Residue replacements in an antibody Fv against FrhD

The target is coenzyme F420 hydrogenase subunit delta (FrhD) from Methanocaldococcus jannaschii.

Target sequence: MNETMKAEIESQDDELFDLTPSYLKKEIMVLACGNILFADDGFSVHVIEKLNKILTDKEKQKIALVDAGAGAPQQVLTLIDENSKTKKIIVVDVIDWGIKPGEIKIIEKDELPNPKYHRLDSHDWPLAPLLREVAEKYNIEVKVVGCQAKYISEPDVYIGLSEEVEKAVDKAVEIILRELRGD

Starting Fv, numbered sequentially along each chain: VH: QVQLVQSGAEVKKPGASVKVSCKASGYTFTSYYMNWVRQAPGQGLEWMGDINPRSGGTNYDEKFQGRVTMTRDTSISTAYMELSRLRSDDTAVYYCARGYYRFWGGYMDVWGQGTTVTVSS VL: DIQMTQSPSFLSASVGDRVTITCRASQGISSYLAWYQQKPEKAPKRLIYAASRLQSGVPSRFSGSGSGTEFTLTISSLQPEDFATYYCQQYNSYPYTFGQGTKLEIK

Co-folded model of the target and the binder:
Amino acid sequence: MNETMKAEIESQDDELFDLTPSYLKKEIMVLACGNILFADDGFSVHVIEKLNKILTDKEKQKIALVDAGAGAPQQVLTLIDENSKTKKIIVVDVIDWGIKPGEIKIIEKDELPNPKYHRLDSHDWPLAPLLREVAEKYNIEVKVVGCQAKYISEPDVYIGLSEEVEKAVDKAVEIILRELRGD
Amino acid sequence: QVQLVQSGAEVKKPGASVKVSCKASGYTFTSYYMNWVRQAPGQGLEWMGDINPRSGGTNYDEKFQGRVTMTRDTSISTAYMELSRLRSDDTAVYYCARGYYRFWGGYMDVWGQGTTVTVSS
Amino acid sequence: DIQMTQSPSFLSASVGDRVTITCRASQGISSYLAWYQQKPEKAPKRLIYAASRLQSGVPSRFSGSGSGTEFTLTISSLQPEDFATYYCQQYNSYPYTFGQGTKLEIK
């Protein structure tokens, strides 16, 4: 009785002093970018909602599903440091790649802009070079799952995906599950 | 219909400052970087810097560091560029141009109509 | 800073000609290159991004190629509305930089 209570108290104390966000305590991060209020810009939210239903509780101990919205993905990345458990980042977003709407482009770490050529004092880096810098600094694997949007409704609110992008949600989920499960 | 509408032409004396506005419509202002690019008469395009409208963070070309200030007012979807201690070689057309859709940096898909700034005694 | 050098600076051509404009980066920029068309008294218009991706609404006679340090814009059959100044621009790293431009004139 006493030793069990003592162990539980010590576990709570360790968690209380550890201010690291819970998503940085997991080895894999799935980072969703975009705003569900603006039609196809909600693509990534639909992807992580499906992943949340498919992943087991055991898998979720190793995999963080992070909804960063349209404005916060840089802030999520800047909190990564040498003490973080992150070993892989999968970014999910819509893209403007000039391909057919609903087509998926996979982008690897070495296809991202190279941060070595950034020579300015920057108050806020774009997401792509920041992602590469963080990944190279901490030896993190990177994969970007991008879907060509058909329609982004901003500034008008429209909840719902175009038919082409909605079909791409299942394709993106399948790609991400294979990556997460090692098929 | 994404649109960037800039303030009107300015005539300034050396040593003065100019503040150019760029009002955005047709998209979520805080989701895209705003770039400022200038073009002297008969010359090429010169990138001055950009601003992230969500955070207000800026990146300036070092040629303008200390003379340029880029700001924004998110309540009216408007970006501003102020250039101080004007010289005659600052005479140019100044453009605002919308950057990447949050993930990709740097290419400029929509441009304002330009603002002519003339610096002369 | 990454310097962008265009060649040629001036080009005189006839309607129907195939024209080629090159752009060289002083350092590797992968495929982070855009091409712009600018007509007199107008703002630039993006033609190409990611070195080879055609902007929606741009005629298919325009094409881009290259990666690393060498890039090419090609107009396969020149039309009267294509005479303009063309700029390449790298967006691999800050500061973003433009080539000096290529003025395309009708013979």
């Amino acid at each position: 009785m006493n030793e069990t209570m003592k162990a539980e108290i010590e576990s709570q104390d360790d968690e209380l002093f550890d201010l690291t966000p819970s998503y940085l305590k997991k080895e894999i991060m799935v980072l969703a970018c975009g705003n569900i209020l603006f039609a196809d810009d909600g693509f990534s939210v639909h992807v992580i909602e499906k992943l949340n239903k498919i992943l087991t509780d055991k898998e979720k101990q190793k995999i963080a599903l992070v909804d960063a919205g349209a404005g916060a993905p840089q802030q999520v990345l800047t909190l990564i440091d040498e003490n973080s458990k992150t070993k892989k980042i999968i970014v999910v977003d819509v893209i403007d790649w000039g391909i057919k709407p609903g087509e998926i482009k996979i982008i690897e770490k070495d296809e991202l802009p190279n941060p070595k050529y950034h020579r300015l004092d920057s108050h806020d880096w774009p997401l792509a070079p920041l992602l590469r810098e963080v990944a190279e600094k901490y030896n993190i694997e990177v994969k970007v799952v991008g879907c060509q949007a058909k329609y982004i409704s901003e500034p008008d609110v429209y909840i719902g995906l175009s038919e082409e992008v909605e079909k791409a949600v299942d394709k993106a989920v399948e790609i991400i599950l294979r990556e997460l499960r090692g098929d | 219909q994404v649109q960037l509408v800039q303030s009107g032409a300015e005539v300034k004396k050396p040593g003065a400052s100019v503040k150019v506005s760029c009002k955005a419509s047709g998209y979520t202002f805080t989701s895209y970087y705003m770039n400022w690019v200038r073009q002297a008469p008969g010359q090429g395009l010169e990138w001055m810097g950009d601003i992230n409208p969500r955070s207000g963070g800026t990146n300036y070309d070092e040629k303008f560091q200390g003379r340029v200030t880029m700001t924004r007012d998110t309540s009216i979807s408007t970006a501003y560029m102020e250039l101080s201690r004007l010289r005659s070689d600052d005479t140019a057309v100044y453009y605002c141009a919308r950057g990447y859709y949050r993930f990709w940096g740097g290419y400029m898909d929509v441009w304002g109509q330009g603002t002519t700034v003339t610096v002369s005694s | 800073d990454i310097q962008m050098t265009q060649s040629p600076s001036f080009l005189s051509a006839s309607v129907g000609d195939r024209v080629t404009i090159t752009c060289r980066a002083s350092q590797g920029i992968s495929s982070y290159l855009a091409w712009y068309q600018q007509k007199p008294e107008k703002a630039p218009k993006r033609l190409i991004y990611a070195a080879s991706r055609l902007q929606s609404g741009v005629p298919s006679r325009f094409s881009g190629s290259g990666s690393g340090t060498e890039f090419t814009l090609t107009i396969s059959s020149l039309q009267p509305e294509d005479f303009a100044t063309y700029y390449c621009q790298q967006y691999n790293s800050y500061p973003y930089t433009f080539g000096q431009g290529t003025k395309l004139e009708i013979k």

All structures and effects described here come from computation, not experiment.

Round 1 puts isoleucine in place of heavy Tyr33, valine in place of light Gly28 and histidine in place of light Tyr49. Tyr33 hydrogen-bonds to the backbone of target Asp124 and Trp125, Tyr49 bonds to target Asp96, and Gly28 has no stable partner. Computationally, the variant binds less favorably than the starting design, which remains the current lead. It cannot be placed reliably on the target, so the loss of tyrosine hydrogen bonds is only a possible cause.

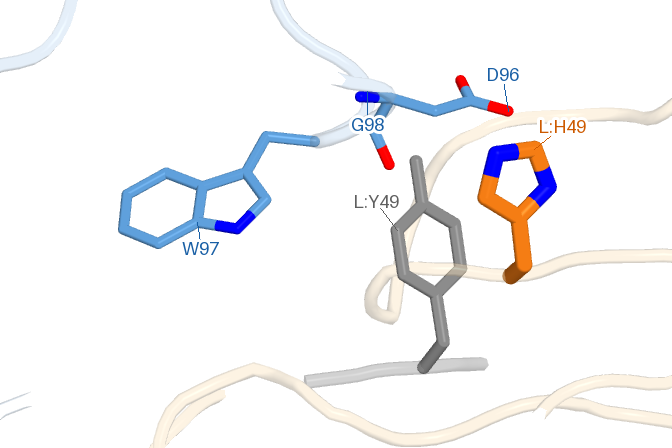
Histidine (orange) in place of light Tyr49 (gray), with target Asp96, Trp97 and Gly98 (blue). The close-ups each come from a single predicted structure, whose polar contacts are dashed; the discussion ignores those that don't recur across predictions.

Round 2 puts histidine, asparagine and isoleucine in place of heavy Thr28, Arg54 and Phe103, and lysine in place of light Tyr94. The originals touch, respectively, target Glu154, Gly71, a nonpolar patch around Ala128, and His118, Leu120 and Pro126. The set presumably makes the binder far inferior to the current lead. No dependable binding geometry emerges, and no single replacement can be blamed.

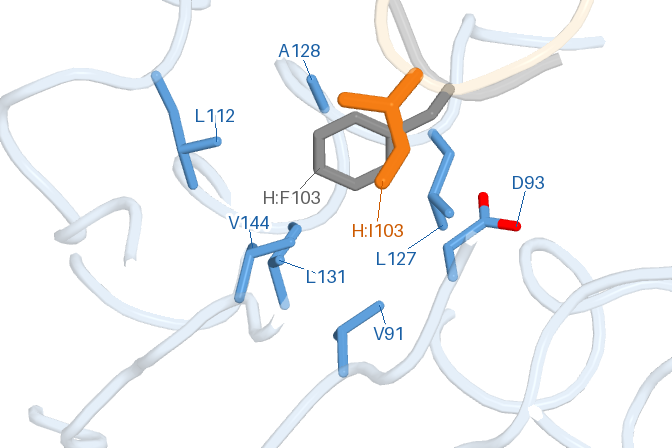
Isoleucine in place of heavy Phe103, with target Leu112, Leu127, Ala128 and Val144.

Round 3 puts glycine, phenylalanine and serine in place of heavy Ser31, Trp104 and Gly105, and serine in place of light Arg53. Trp104 lies against target Trp97, Ile107 and Ala128; the others make little or no contact. In the model, the combination seems to help binding greatly and becomes the current lead. Phe104 keeps those partners and adds target Pro113, Ser105 rests on target Pro126, and light Ser53 hydrogen-bonds to the target Trp97 backbone. Better fit and the added bond may both contribute.

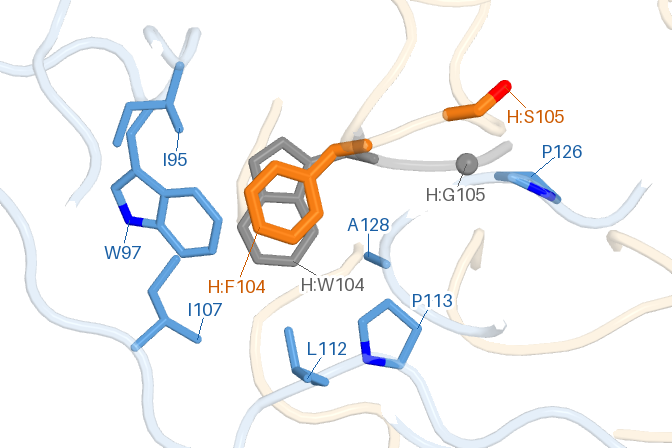
Phenylalanine and serine in place of heavy Trp104 and Gly105, with target Trp97, Ile107, Pro113 and Pro126.

Round 4 puts lysine in place of heavy Tyr107, which grazes target Asp96. Computed binding is comparable to that of the current lead, which stays. Lysine forms a salt bridge with Asp96, perhaps offset by lost nonpolar contacts at heavy Phe103 and Phe104.

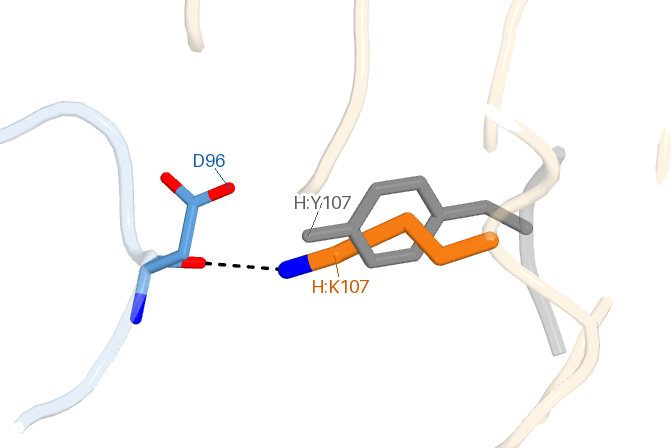
Lysine in place of heavy Tyr107, with target Asp96.

Round 5 puts tryptophan in place of both heavy Phe104, seated among target Trp97, Ile107 and Pro113, and light Tyr91, which has no lasting contact. The pair is predicted to be inferior to the current lead. Trp104 gains target Ile95 but loses Pro113, while Trp91 only brushes the target. Either larger ring may fit less well.

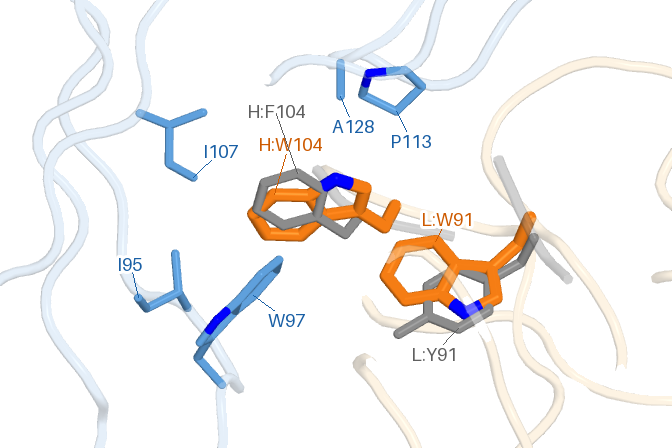
Tryptophan in place of heavy Phe104 and light Tyr91, with target Ile95, Trp97, Ile107 and Pro113.

Round 6 puts threonine in place of heavy Phe104, in that same nonpolar site, and tyrosine in place of heavy Ser105, which touches target Pro126. This seems to hurt modelled binding severely. Thr104 turns to target Asp96, Tyr105 meets target Pro113, and heavy Phe103 loses its backbone bond to target Ala128. Removing an aromatic anchor while adding bulk beside it probably unseats CDR-H3.

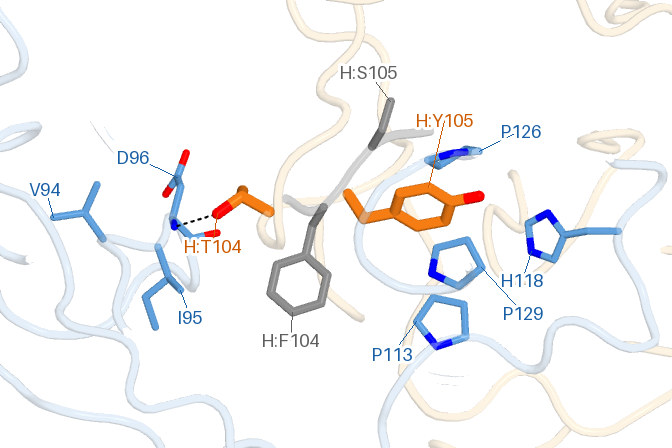
Threonine and tyrosine in place of heavy Phe104 and Ser105, with target Asp96, Pro113 and Pro126.

Round 7 puts tyrosine in place of heavy Gly31, which lacks a partner, and leucine in place of heavy Phe103, which contacts target Leu112, Leu127, Ala128, Leu131 and Val144. Computationally, this variant binds more favorably and becomes the current lead. Tyr31 hydrogen-bonds to target Asn35 and lies against Phe38, Ala70 and Glu154. Leu103 covers less of the patch but keeps the backbone bond to Ala128. The new CDR-H1 contacts plausibly help, although neither replacement is tested alone.

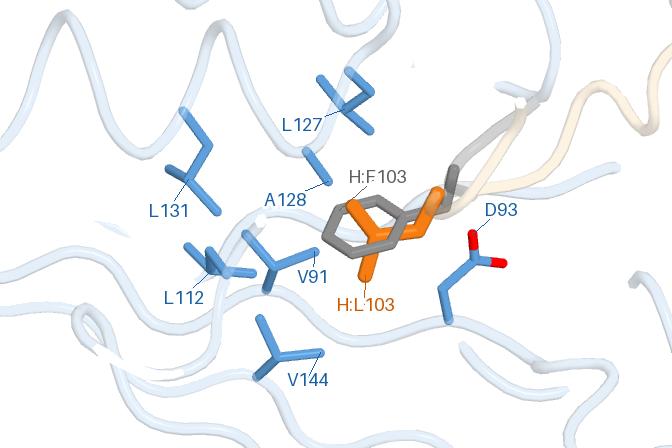
Leucine in place of heavy Phe103, with target Leu112, Leu127, Ala128 and Val144.

Round 8 puts threonine in place of light Ser93, which touches target Tyr117. Predicted binding is on par with the current lead, so serine stays. Threonine bonds to the target Asn114 backbone and meets Lys116, but contacts lost at heavy Thr28 and Tyr31 may cancel the gain.

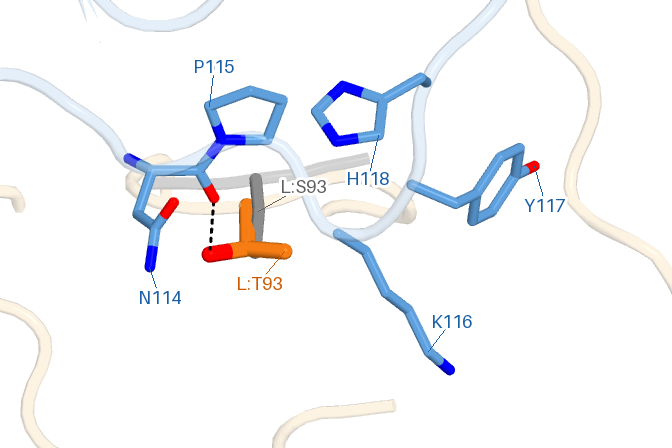
Threonine in place of light Ser93, with target Asn114, Lys116 and Tyr117.

Round 9 puts glycine, isoleucine and tryptophan in place of heavy Tyr31, Leu103 and Phe104, which engage target Asn35, Leu127 and Trp97, respectively, among others. The prediction is that this probably hurts binding, and the current lead stays. Gly31 gives up the tyrosine's contacts, Ile103 lacks the backbone bond to target Ala128, and Trp104 loses target Pro113 and Ala128 while reaching Val144. Any of these could matter.

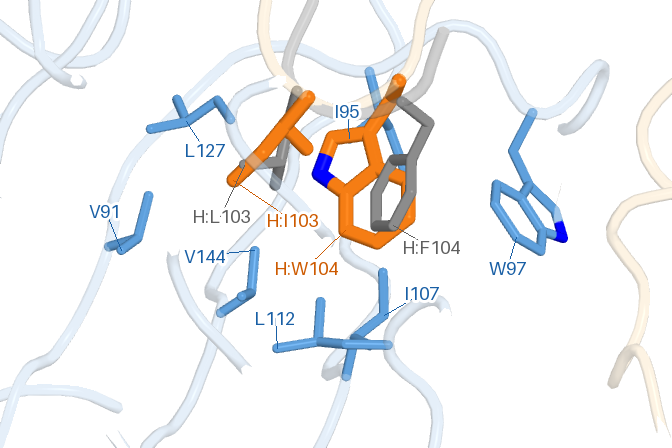
Isoleucine and tryptophan in place of heavy Leu103 and Phe104, with target Trp97, Leu127 and Val144.

Round 10 puts tryptophan in place of heavy Tyr33, which bonds to the backbone of target Asp124 and Trp125. The variant is computed to bind comparably to the current lead and is not kept. The indole lies across target Asp124, Trp125 and Pro126, suggesting that broader packing compensates for the missing hydrogen bonds.

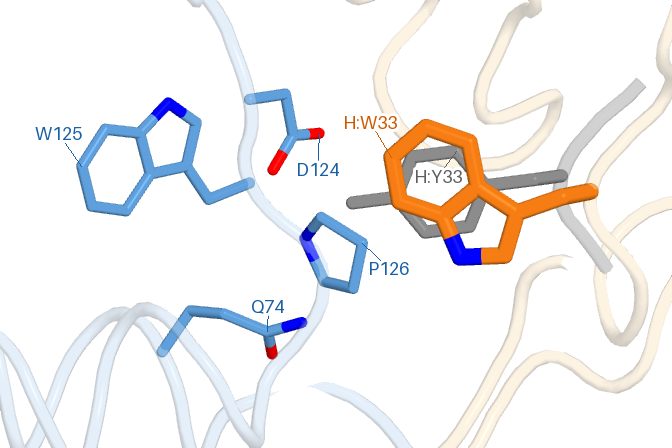
Tryptophan in place of heavy Tyr33, with target Asp124, Trp125 and Pro126.

Round 11 puts asparagine in place of light Tyr49, a framework residue that bonds to target Asp96 and touches Trp97. The resulting binder is predicted to be superior and becomes the current lead. Asn49 bonds to the Asp96 backbone, heavy Tyr107 gains a bond to Asp96, and light Ser53 shifts its bond from the backbone of target Trp97 to that of Gly98. The smaller polar side chain may let its neighbors settle around this loop.

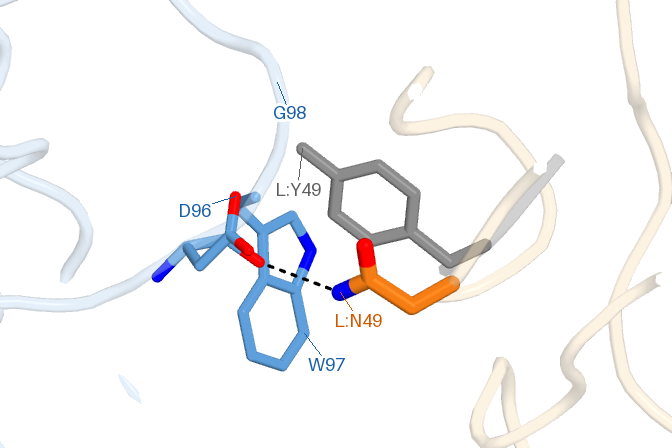
Asparagine in place of light Tyr49, with target Asp96, Trp97 and Gly98.

Round 12 puts phenylalanine in place of light Ser31, which skims target Trp97. The change seems binding-neutral in the model and is dropped. The ring only grazes target Trp97 and Glu111, apparently too peripheral to bury much surface.

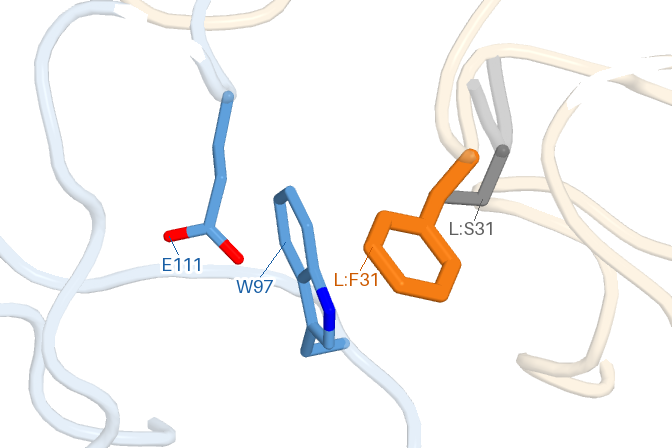
Phenylalanine in place of light Ser31, with target Trp97 and Glu111.

Round 13 puts isoleucine in place of heavy Thr28, which hydrogen-bonds to target Glu154, and tryptophan in place of light Tyr91, still without a partner. Computationally, the variant binds less favorably than the current lead. Ile28 trades its side-chain bond for contact with target Phe38, and Trp91 finds no stable contact. Heavy Tyr101, Arg102 and Leu103 all lose contacts, suggesting an indirect disturbance of CDR-H3.

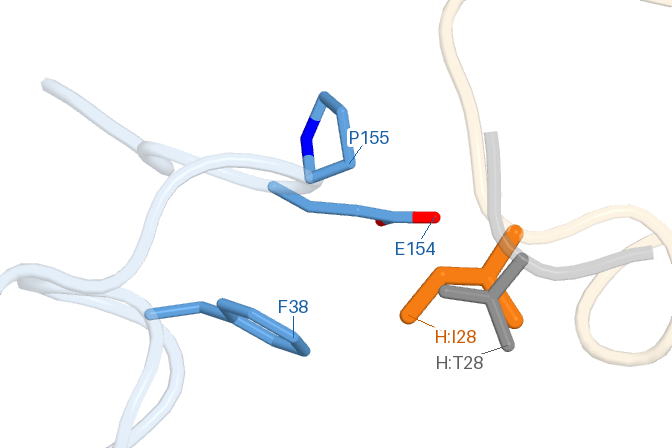
Isoleucine in place of heavy Thr28, with target Phe38, Glu154 and Pro155.

Round 14 puts tryptophan in place of heavy Phe104, which now touches target Ile95, Trp97, Ile107, Leu112, Pro113 and Ala128. This alone is predicted to make the binder inferior to the current lead. Tryptophan loses Leu112 and Pro113, and heavy Tyr31 loses its bond to target Asn35. The site appears better sized for a phenyl ring, consistent with rounds 3, 5 and 9.

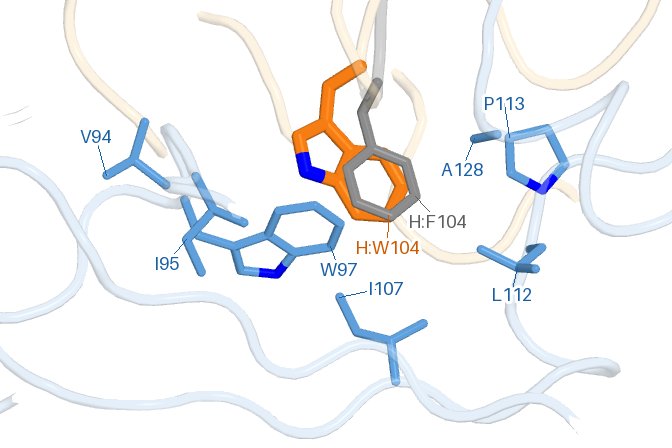
Tryptophan in place of heavy Phe104, with target Trp97, Ile107, Leu112 and Pro113.

Round 15 puts isoleucine in place of heavy Thr28, the partner of target Glu154, and threonine in place of light Ser93, now only brushing target Asn114, Lys116 and His118. The pair seems neutral for predicted binding and is not kept. Ile28 again reaches target Phe38, and Thr93 bonds to the Asn114 backbone. Isoleucine thus looks tolerated, making light Trp91 the likelier liability in round 13.

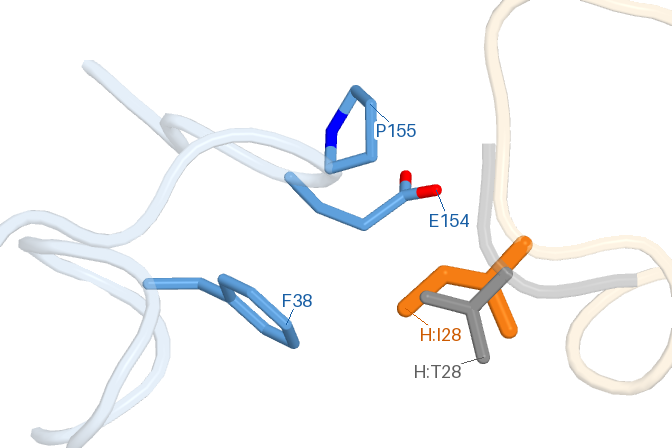
Isoleucine in place of heavy Thr28, shown with target Phe38, Glu154 and Pro155.

The best design is the lead from round 11, predicted to bind far better than the start. It carries heavy Tyr31, Leu103, Phe104 and Ser105, and light Asn49 and Ser53.

Final sequence: VH: QVQLVQSGAEVKKPGASVKVSCKASGYTFTYYYMNWVRQAPGQGLEWMGDINPRSGGTNYDEKFQGRVTMTRDTSISTAYMELSRLRSDDTAVYYCARGYYRLFSGYMDVWGQGTTVTVSS VL: DIQMTQSPSFLSASVGDRVTITCRASQGISSYLAWYQQKPEKAPKRLINAASSLQSGVPSRFSGSGSGTEFTLTISSLQPEDFATYYCQQYNSYPYTFGQGTKLEIK

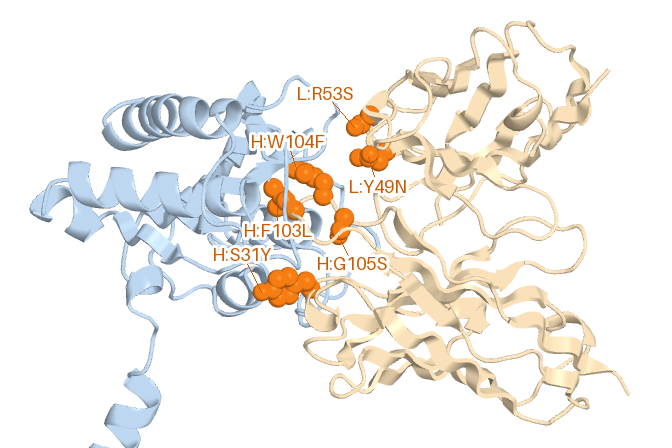
The final complex, with the target pale blue, the binder pale orange and side chains that differ from the start as orange spheres.

The predictions favor a nonpolar CDR-H3 tip, with phenylalanine at heavy 104 among target Trp97, Ile107 and Pro113, and a residue such as leucine at heavy 103 that preserves the backbone bond to target Ala128. Beside it, heavy Arg102, never varied, pairs with target Asp41 and Asp93. Aromatic residues suit CDR-H1: tyrosine at heavy 31 reaches target Asn35 and Phe38, and either tyrosine or tryptophan at heavy 33 covers target Pro126. Small polar residues at light 49 and 53 suit the target loop from Asp96 to Gly98. The predictions argue against tryptophan at heavy 104 and probably at light 91, and strongly against threonine at heavy 104 combined with tyrosine at 105. Extra contacts from lysine at heavy 107 or threonine at light 93 bring no clear predicted gain.